Student: The target is the serine/threonine-protein kinase RsbW from Hoyosella: MTAANRSEIHRDATVRVAVRADLEYLHVFRGVAELMSASAGFDYDATDDLRLAVDEIAATLIEISASDSDVLCEFRENGSGLHVTMTADYAVAPLPNPNNFRWHIVKTLTDELSWDEDLDPAQRDGADGVRPKTVVRIVKRKAPSPRGRS

The starting antibody Fv, with heavy chain (HC) and light chain (LC) each numbered sequentially, is: VH: QVQLQQSGPRLVRPSQTLSLTCAISGDSVTSDLVEWSWIRQSPSRGLEWLGRTLYYSLWFDDYAVSVKSRITVNPDTSRNQFTLQLNSVTPEDTALYYCARVELELDTPGFPSDYWGQGTLVTVSS VL: QSALTQPASVSGSPGQSITISCTGTSSNIGSYDSVSWYQQHPDKAPKVLLYEVSKRASGVSSRFSGSKSGNTASLTISGLQAEDQADYHCSSKDGYRYEVFGGGTKLTVL

Computed backbone of the complex, before any changes:
Amino acid sequence: MTAANRSEIHRDATVRVAVRADLEYLHVFRGVAELMSASAGFDYDATDDLRLAVDEIAATLIEISASDSDVLCEFRENGSGLHVTMTADYAVAPLPNPNNFRWHIVKTLTDELSWDEDLDPAQRDGADGVRPKTVVRIVKRKAPSPRGRS
Amino acid sequence: QVQLQQSGPRLVRPSQTLSLTCAISGDSVTSDLVEWSWIRQSPSRGLEWLGRTLYYSLWFDDYAVSVKSRITVNPDTSRNQFTLQLNSVTPEDTALYYCARVELELDTPGFPSDYWGQGTLVTVSS
Amino acid sequence: QSALTQPASVSGSPGQSITISCTGTSSNIGSYDSVSWYQQHPDKAPKVLLYEVSKRASGVSSRFSGSKSGNTASLTISGLQAEDQADYHCSSKDGYRYEVFGGGTKLTVL
Repeated sequence: MTAANRSEIHRDATVRVAVRADLEYLHVFRGVAELMSASAGFDYDATDDLRLAVDEIAATLIEISASDSDVLCEFRENGSGLHVTMTADYAVAPLPNPNNFRWHIVKTLTDELSWDEDLDPAQRDGADGVRPKTVVRIVKRKAPSPRGRS
Repeated sequence: QVQLQQSGPRLVRPSQTLSLTCAISGDSVTSDLVEWSWIRQSPSRGLEWLGRTLYYSLWFDDYAVSVKSRITVNPDTSRNQFTLQLNSVTPEDTALYYCARVELELDTPGFPSDYWGQGTLVTVSS
Repeated sequence: QSALTQPASVSGSPGQSITISCTGTSSNIGSYDSVSWYQQHPDKAPKVLLYEVSKRASGVSSRFSGSKSGNTASLTISGLQAEDQADYHCSSKDGYRYEVFGGGTKLTVL
């Protein structure tokens, strides 16, 4: 079995967490981020980066969420890094200006950052019972390994 | 009341490292979302922002592209100060150097440099 | 060379109004309400007058006002006084990481 085959076998480590959209629960996301970072083999600096990025994204998603809704976080680890997907399952406001300092922090601390918003007044009028969602995705990659790995 | 007191040499030879210190009173270099910056002024370039350091759970540094390869801004928490190091100086680095403070907020832009040091005129010459 | 363009000098007589312009690009002044204005007397550090385009710093006279349109910000000083003779600098955020300054404007009160 080659090193590439072992990496493919390992990449299905997935943890999902959902909490009510309330700042009181931010520490749950921080705690899981720390555990997932350690499990993926990140050093202390990368773990600190992930914890802060997750905290800022969660705070933002809580702020735009309906008070009786959830924020969901999926941590997916593979051989190349940790992928985090955070979802406001009922967004009632748009994401803040992407040029603010909070998004600068997240962008500085991660290797990839993207988002997707369902909020469109025209589409909402035609979608009874549909809760608009906002999704934020980040990736933190492990440091490049020597060329002989894979 | 915040005060910024600068110190450092006034003459530096070409190719050496320029080092300046800014001591802080009335605030902490580790205050959340407070940016500590260096700005220089010369007749040919006017005011030129060089870079900043700031603390928000972690340290964040940003440097102007024109000096990015040569500059470091370092906080010193034990002495409540921050320093400028500018490597490989040339006579074009001759300027009046200021340290400055900016209070930031996460979601709103537009805050000014509200406190400035007294300025240090640095000459780079053989 | 300055990222923001200001006139090199302006002049006015006591009691008049003058305006100093500051022109940038869509990546700075055009995208943010982050313009600040600083007054600098000879041998002194700059002192903030305005921030967020039009907000006055504490203790600054209402004779100082600011505005912007598109990529150009303006500082207006009404009722000129001899003490207003100084250099004036504009600044703006340029993206979320950087700050840029204008070249400065020397105001002469005649």

Tutor: Every structure and every effect on binding described here comes from computation, not experiment.

Student: Would HC D107N + LC Y96K be expected to bind less well than the starting design?

Tutor: Yes, far weaker binding is predicted, so the start remains the working design. There, HC D107 hydrogen-bonds to target N100 and forms a salt bridge with R102, though it lies near the like-charged E63. LC Y96 rests against target N99 and H104 and hydrogen-bonds to K107. The variant cannot be placed reliably, but a lysine beside target K107 could be repelled.

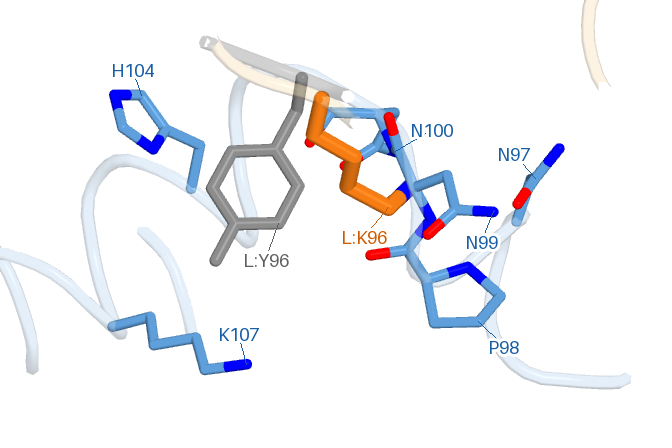
LC Y96K overlaid on the starting pose near target N99, H104 and K107, with the old side chain gray, the new one orange and target residues blue. The close-ups each come from a single predicted structure, whose polar contacts are dashed; the text follows the consensus of the predictions, so the two can differ.

Student: Is HC L54I + HC E105R + HC L106G + LC Y32P predicted to make the antibody less effective at binding?

Tutor: Yes, far less effective in the prediction. In the working design, HC L54 leans on target F101, HC E105 grazes it, and LC Y32 meets target N99. HC L106 pairs its backbone with target F101 and R102. Glycine might loosen that pairing, but without a trustworthy structure no single mutation can be blamed.

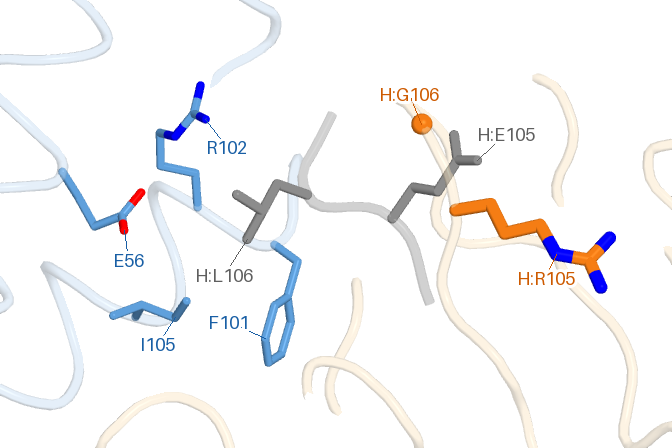
HC L106G + HC E105R overlaid on the starting pose near target F101 and R102.

Student: Does HC R52P + HC E105D bind less well in the model?

Tutor: No, predicted binding is about the same, and the working design stays. Proline gives up the faint contact of HC R52 with target F101 and H104, while HC D105 grazes F101 as the glutamate does. Both positions appear peripheral.

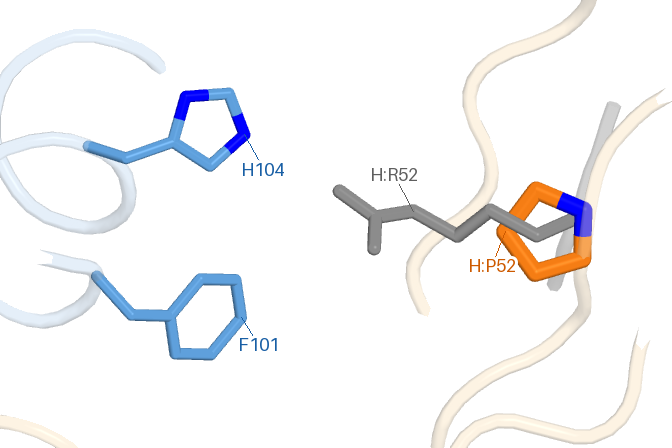
HC R52P with target F101 and H104.

Student: Would HC T108S + LC R97E be expected to bind less well?

Tutor: No, better binding is expected, and this becomes the working design. In CDR-H3, HC T108 has no lasting contact, whereas serine brushes target N100 and F101. In CDR-L3, LC 97 lies against target H104 with either charge. The smaller serine may let the loop settle, or losing arginine may suit this patch; these modest contact changes leave the cause open.

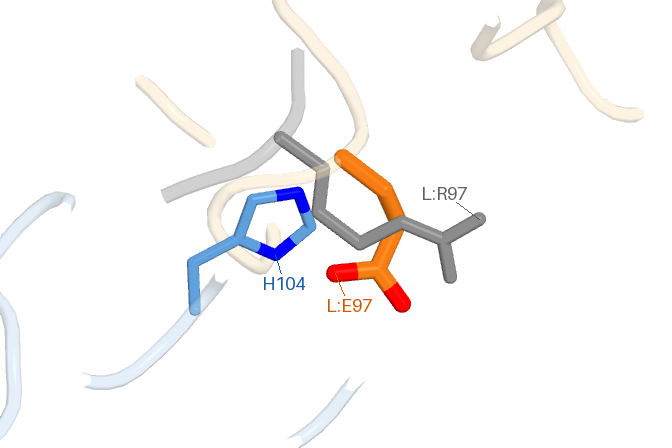
LC R97E with target H104.

Student: Should HC L54Y + HC D107N be expected to render the antibody less effective?

Tutor: No, it is predicted to bind more effectively, and both mutations carry forward. HC Y54 keeps leucine's contact with target F101, reaches I105 and hydrogen-bonds to H104. HC N107 trades aspartate's bonds to target N100 and R102 for packing against P96, and no longer puts a negative charge near E63. Broader packing and less repulsion may both help. Since HC D107N is tolerated here, LC Y96K looks the likelier problem in their earlier pairing.

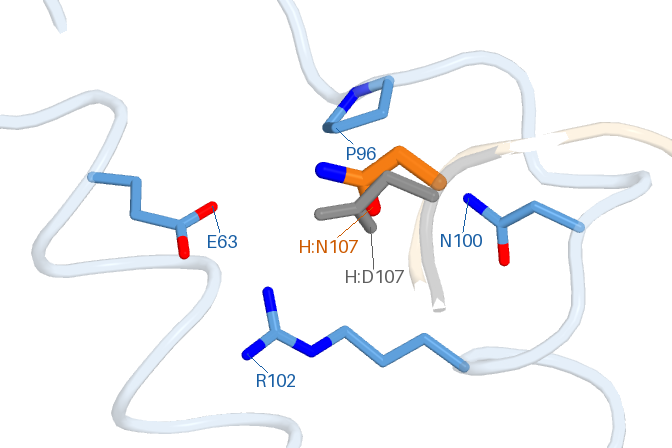
HC D107N with target E63, P96, N100 and R102.

Student: Is HC Y54F + HC L104T modelled to bind less well than that?

Tutor: No, it is modelled to bind better and becomes the working design. HC F54 loses the hydrogen bond to target H104 but keeps F101 and I105, suggesting that the ring matters more than the hydroxyl. HC T104, though smaller than leucine, still meets target F101. Elsewhere, LC Y96 gains packing and a backbone hydrogen bond with target N99, while LC S31 loses its bond there.

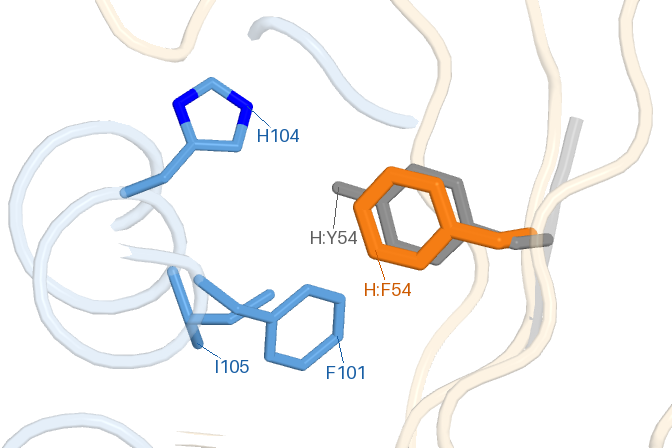
HC Y54F with target F101, H104 and I105.

Student: Would HC L58D + HC E105R be expected to bind more poorly?

Tutor: Yes, much poorer binding is predicted, so neither is kept. HC L58, in CDR-H2, lies against target D48, L52 and R149, while HC E105 only skims target F101. The variant's placement is uncertain. Aspartate would plausibly sacrifice hydrophobic packing and repel target D48, although HC E105R may also contribute.

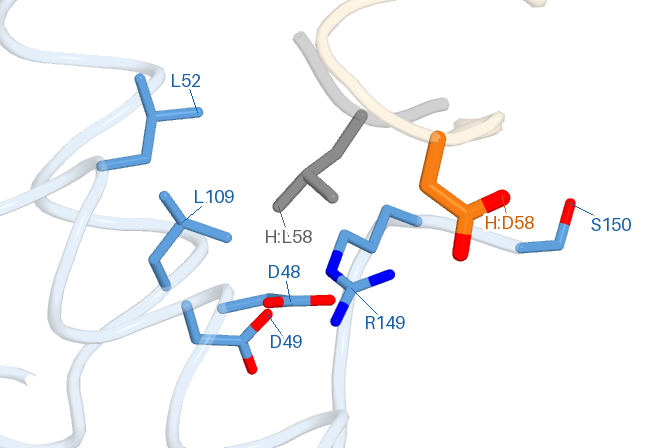
HC L58D overlaid on the working design's pose near target D48, D49, L52 and R149.

Student: Does the model make HC L106V + HC P109T + LC S31D + LC E97T a less effective binder?

Tutor: No, it predicts a more effective one, which becomes the working design. HC V106 keeps the backbone bond and packing with target R102 but lets go of F101, whose backbone now pairs with HC S108. Where HC P109 merely skims the target loop, threonine packs against its N97 and N100. HC N107 also gains hydrogen bonds to target E63 and N100.

LC D31 just reaches target N97, unlike the serine, and LC T97 sits more firmly on target H104 than the glutamate. CDR-H3 seems to fit the polar loop better, though the credit cannot be divided.

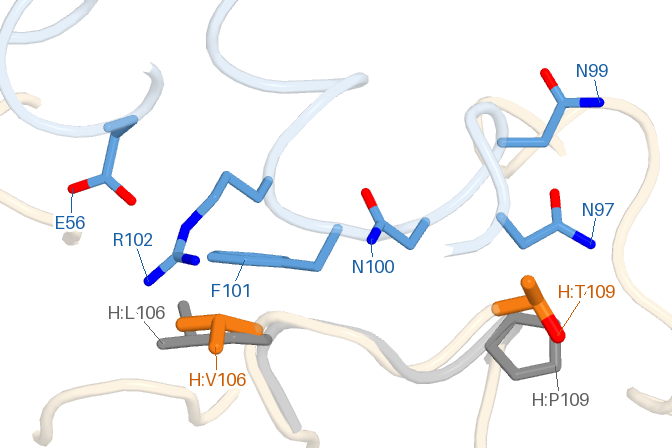
HC L106V + HC P109T with target N97, N100, F101 and R102.

Student: Is HC E105D + LC Y96I predicted to bind less well?

Tutor: Yes, predicted binding drops, and the design is set aside. LC Y96 spans target N100, F101 and H104, whereas isoleucine holds only H104. HC N107 also loses target E63 and P96. HC 105 still just grazes target F101, and its aspartate appears in an earlier neutral design, so the missing ring is the likelier cause.

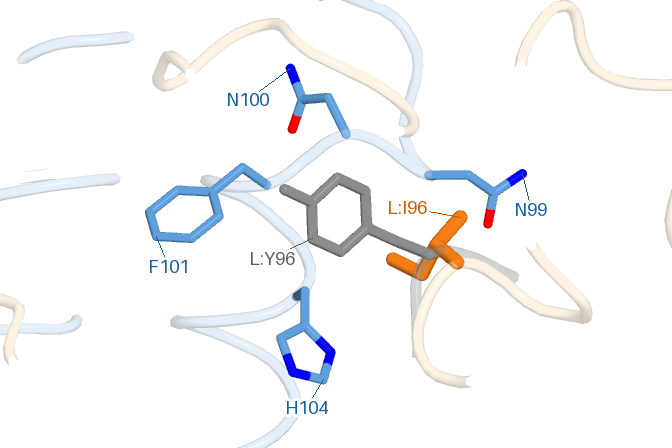
LC Y96I with target N100, F101 and H104.

Student: Would HC V106L + LC Y96L be expected to bind less well than the working design?

Tutor: Yes, it is predicted to bind less well, so neither carries forward. HC L106 regains the backbone bond to target F101, and LC L96 touches the same residues as tyrosine, so the local contacts don't explain it. Farther away, HC F54 loses target I105, HC Y56 loses target F101, and HC D62 loses its hydrogen bond to target H104, suggesting a shifted fit.

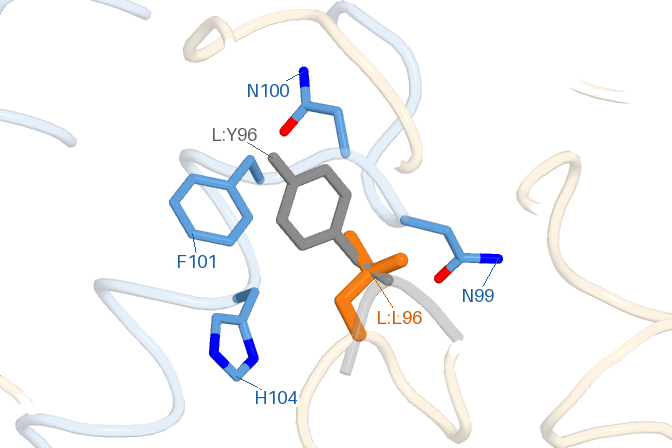
LC Y96L with target N100, F101 and H104.

Student: Does LC Y32N + LC Y96F make binding less effective in the prediction?

Tutor: No, it is predicted to be about equally effective, and the working design stands. LC F96 covers target N100, F101 and H104 as tyrosine does, so the hydroxyl seems dispensable. In CDR-L1, LC N32 loses tyrosine's packing on target N97 but keeps both packing and hydrogen bonding with N99.

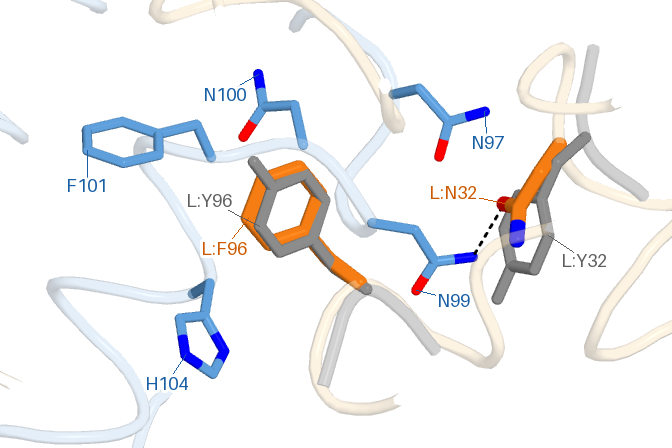
LC Y32N + LC Y96F with target N97, N99, F101 and H104.

Student: Is HC E35D + HC L58K computed to bind less well?

Tutor: Yes, computed binding is weaker, and both are dropped. Shortening HC E35 removes a faint contact with target F101. HC K58 forms a salt bridge with target D49 but gives up leucine's packing against D48 and L52. An exposed charge pair competes with water and may not repay that loss.

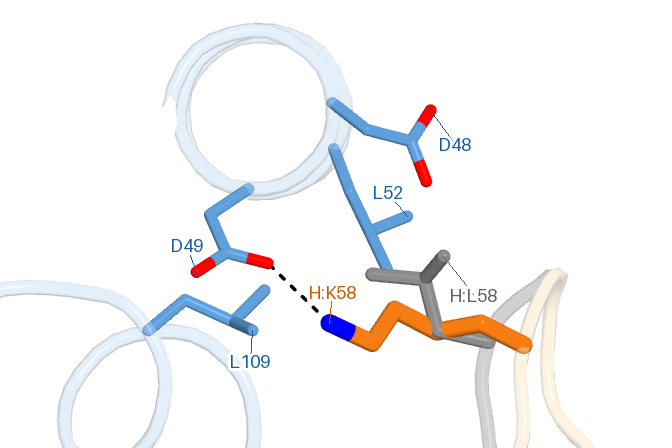
HC L58K with target D48, D49 and L52.

Student: Would HC R52N + HC F54E + HC S57M + HC T109Y be expected to bind less well?

Tutor: Yes, far weaker binding is predicted, leaving the working design unchanged. There, HC R52 brushes target H104, HC F54 covers target F101 and I105, HC S57 meets target L52, and HC T109 lies against target N97 and N100. No dependable structure emerges for the variant. A charge on the hydrophobic patch or crowding by the larger side chains could be responsible.

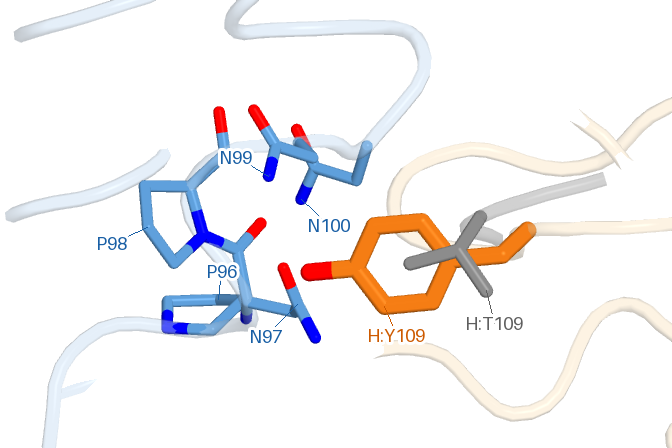
HC T109Y overlaid on the working design's pose near target N97, N99 and N100.

Student: Is HC R52S + HC V106Y expected to leave the antibody less effective?

Tutor: Yes, far less effective binding is expected, so it is not adopted. HC S52 loses only a slight contact with target H104. HC Y106 adds packing and a backbone bond with target F101 while keeping R102, but HC N107 loses its bond to target E63 and HC T109 leaves target N100. The bulky ring may displace the rest of CDR-H3.

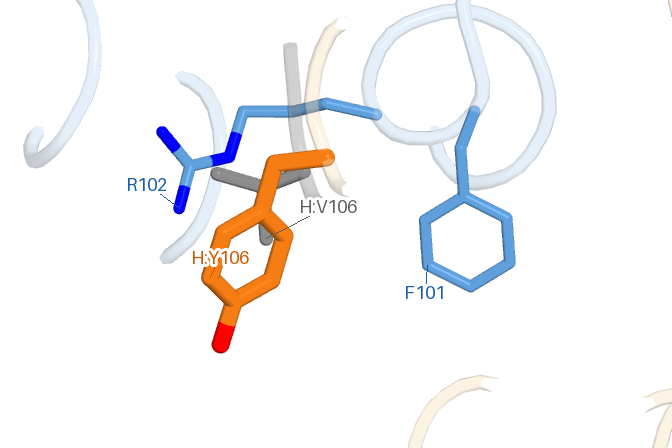
HC V106Y with target F101 and R102.

Student: Does HC S57W + LC Y96S bind less well in the model?

Tutor: Yes, modelled binding is much weaker, and neither is retained. HC W57 keeps serine's contact with target L52 and adds R30. LC S96 only skims target N99 and H104, giving up tyrosine's broad packing. That fits a preference for a ring at LC 96, though the tryptophan may carry its own cost.

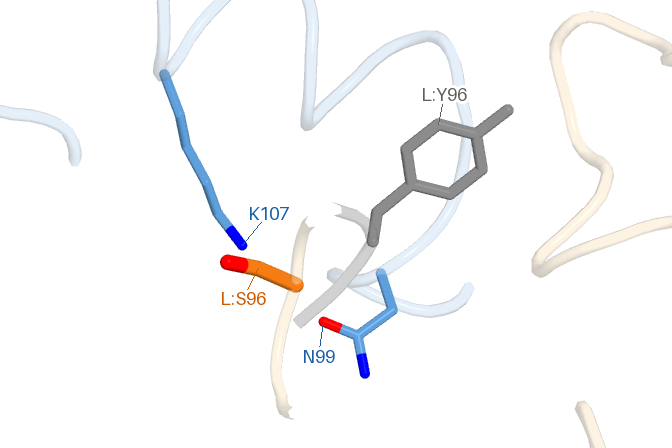
LC Y96S near target N99 and K107, with the earlier binder overlaid on the new pose.

Student: Would HC L58F + HC F60P + HC T104S + LC D31I be expected to bind less well?

Tutor: Yes, a large loss is expected, and the working design stays. Its HC F60 lies across target L52, I105, T108 and L109, with HC L58 alongside on target D48 and L52. HC T104 meets target F101, and LC D31 grazes target N97. The new contacts cannot be assigned with confidence, but proline would remove a broad hydrophobic surface and might distort CDR-H2.

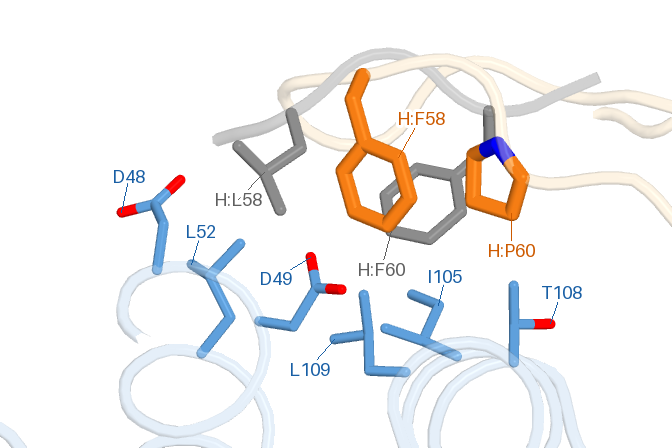
HC L58F + HC F60P with target D48, L52, I105, T108 and L109.

Student: Is HC F54I + LC I29V predicted to make binding less effective?

Tutor: Yes, it is predicted to be less effective and is not kept. HC I54 retains target F101 but loses I105. HC Y56 also loses target I105, HC L58 target D48, and HC T104 target F101. LC 29 makes no lasting contact either way, so the lost ring is the more plausible cause.

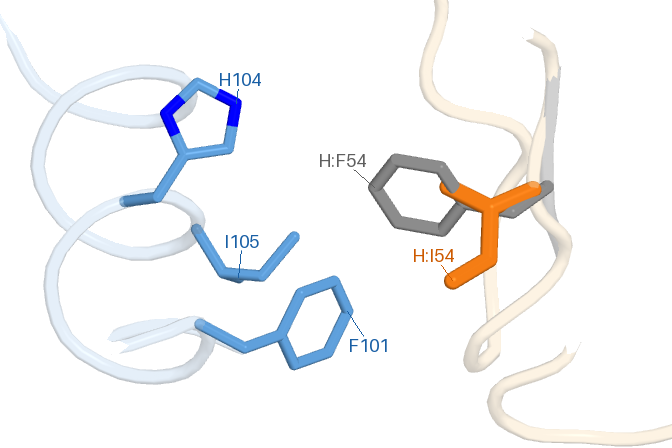
HC F54I with target F101, H104 and I105.

Student: Which design is best overall?

Tutor: The one carrying HC L54F + HC L104T + HC L106V + HC D107N + HC T108S + HC P109T + LC S31D + LC R97T. It has a confidently modelled interface and is predicted to bind far better than the start: VH: QVQLQQSGPRLVRPSQTLSLTCAISGDSVTSDLVEWSWIRQSPSRGLEWLGRTFYYSLWFDDYAVSVKSRITVNPDTSRNQFTLQLNSVTPEDTALYYCARVETEVNSTGFPSDYWGQGTLVTVSS VL: QSALTQPASVSGSPGQSITISCTGTSSNIGDYDSVSWYQQHPDKAPKVLLYEVSKRASGVSSRFSGSKSGNTASLTISGLQAEDQADYHCSSKDGYTYEVFGGGTKLTVL

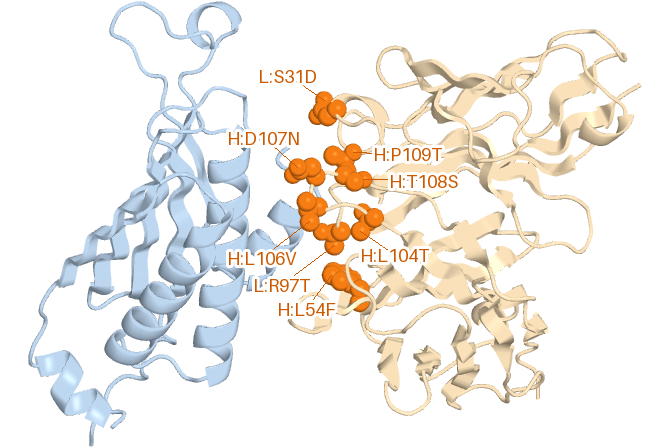
The final complex, with the target pale blue, the binder pale orange and side chains that differ from the start as orange spheres.

Student: What does this target want from a binder?

Tutor: The predictions favor hydrophobic cover from CDR-H2 over the target's helices: an aromatic ring at HC 54 on target F101 and I105, leucine at HC 58 on target L52, and HC F60 across target L52, I105, T108 and L109. HC Y56, never varied, adds packing and a hydrogen bond to target E56.

In CDR-H3 they favor a compact, largely polar set, supported only in combination: HC T104 on target F101, HC V106 and HC S108 pairing with the target backbone, neutral HC N107 beside target E63, and HC T109 against target N97 and N100. At LC 96 they favor tyrosine or phenylalanine over target N100, F101 and H104, and at LC 32 a hydrogen-bonding partner for target N99.

Because the mutations come in groups, what to avoid is also an inference: a non-aromatic residue at HC 54 or LC 96, either charge at HC 58, proline at HC 60, arginine at HC 105, and glycine or a bulky ring at HC 106.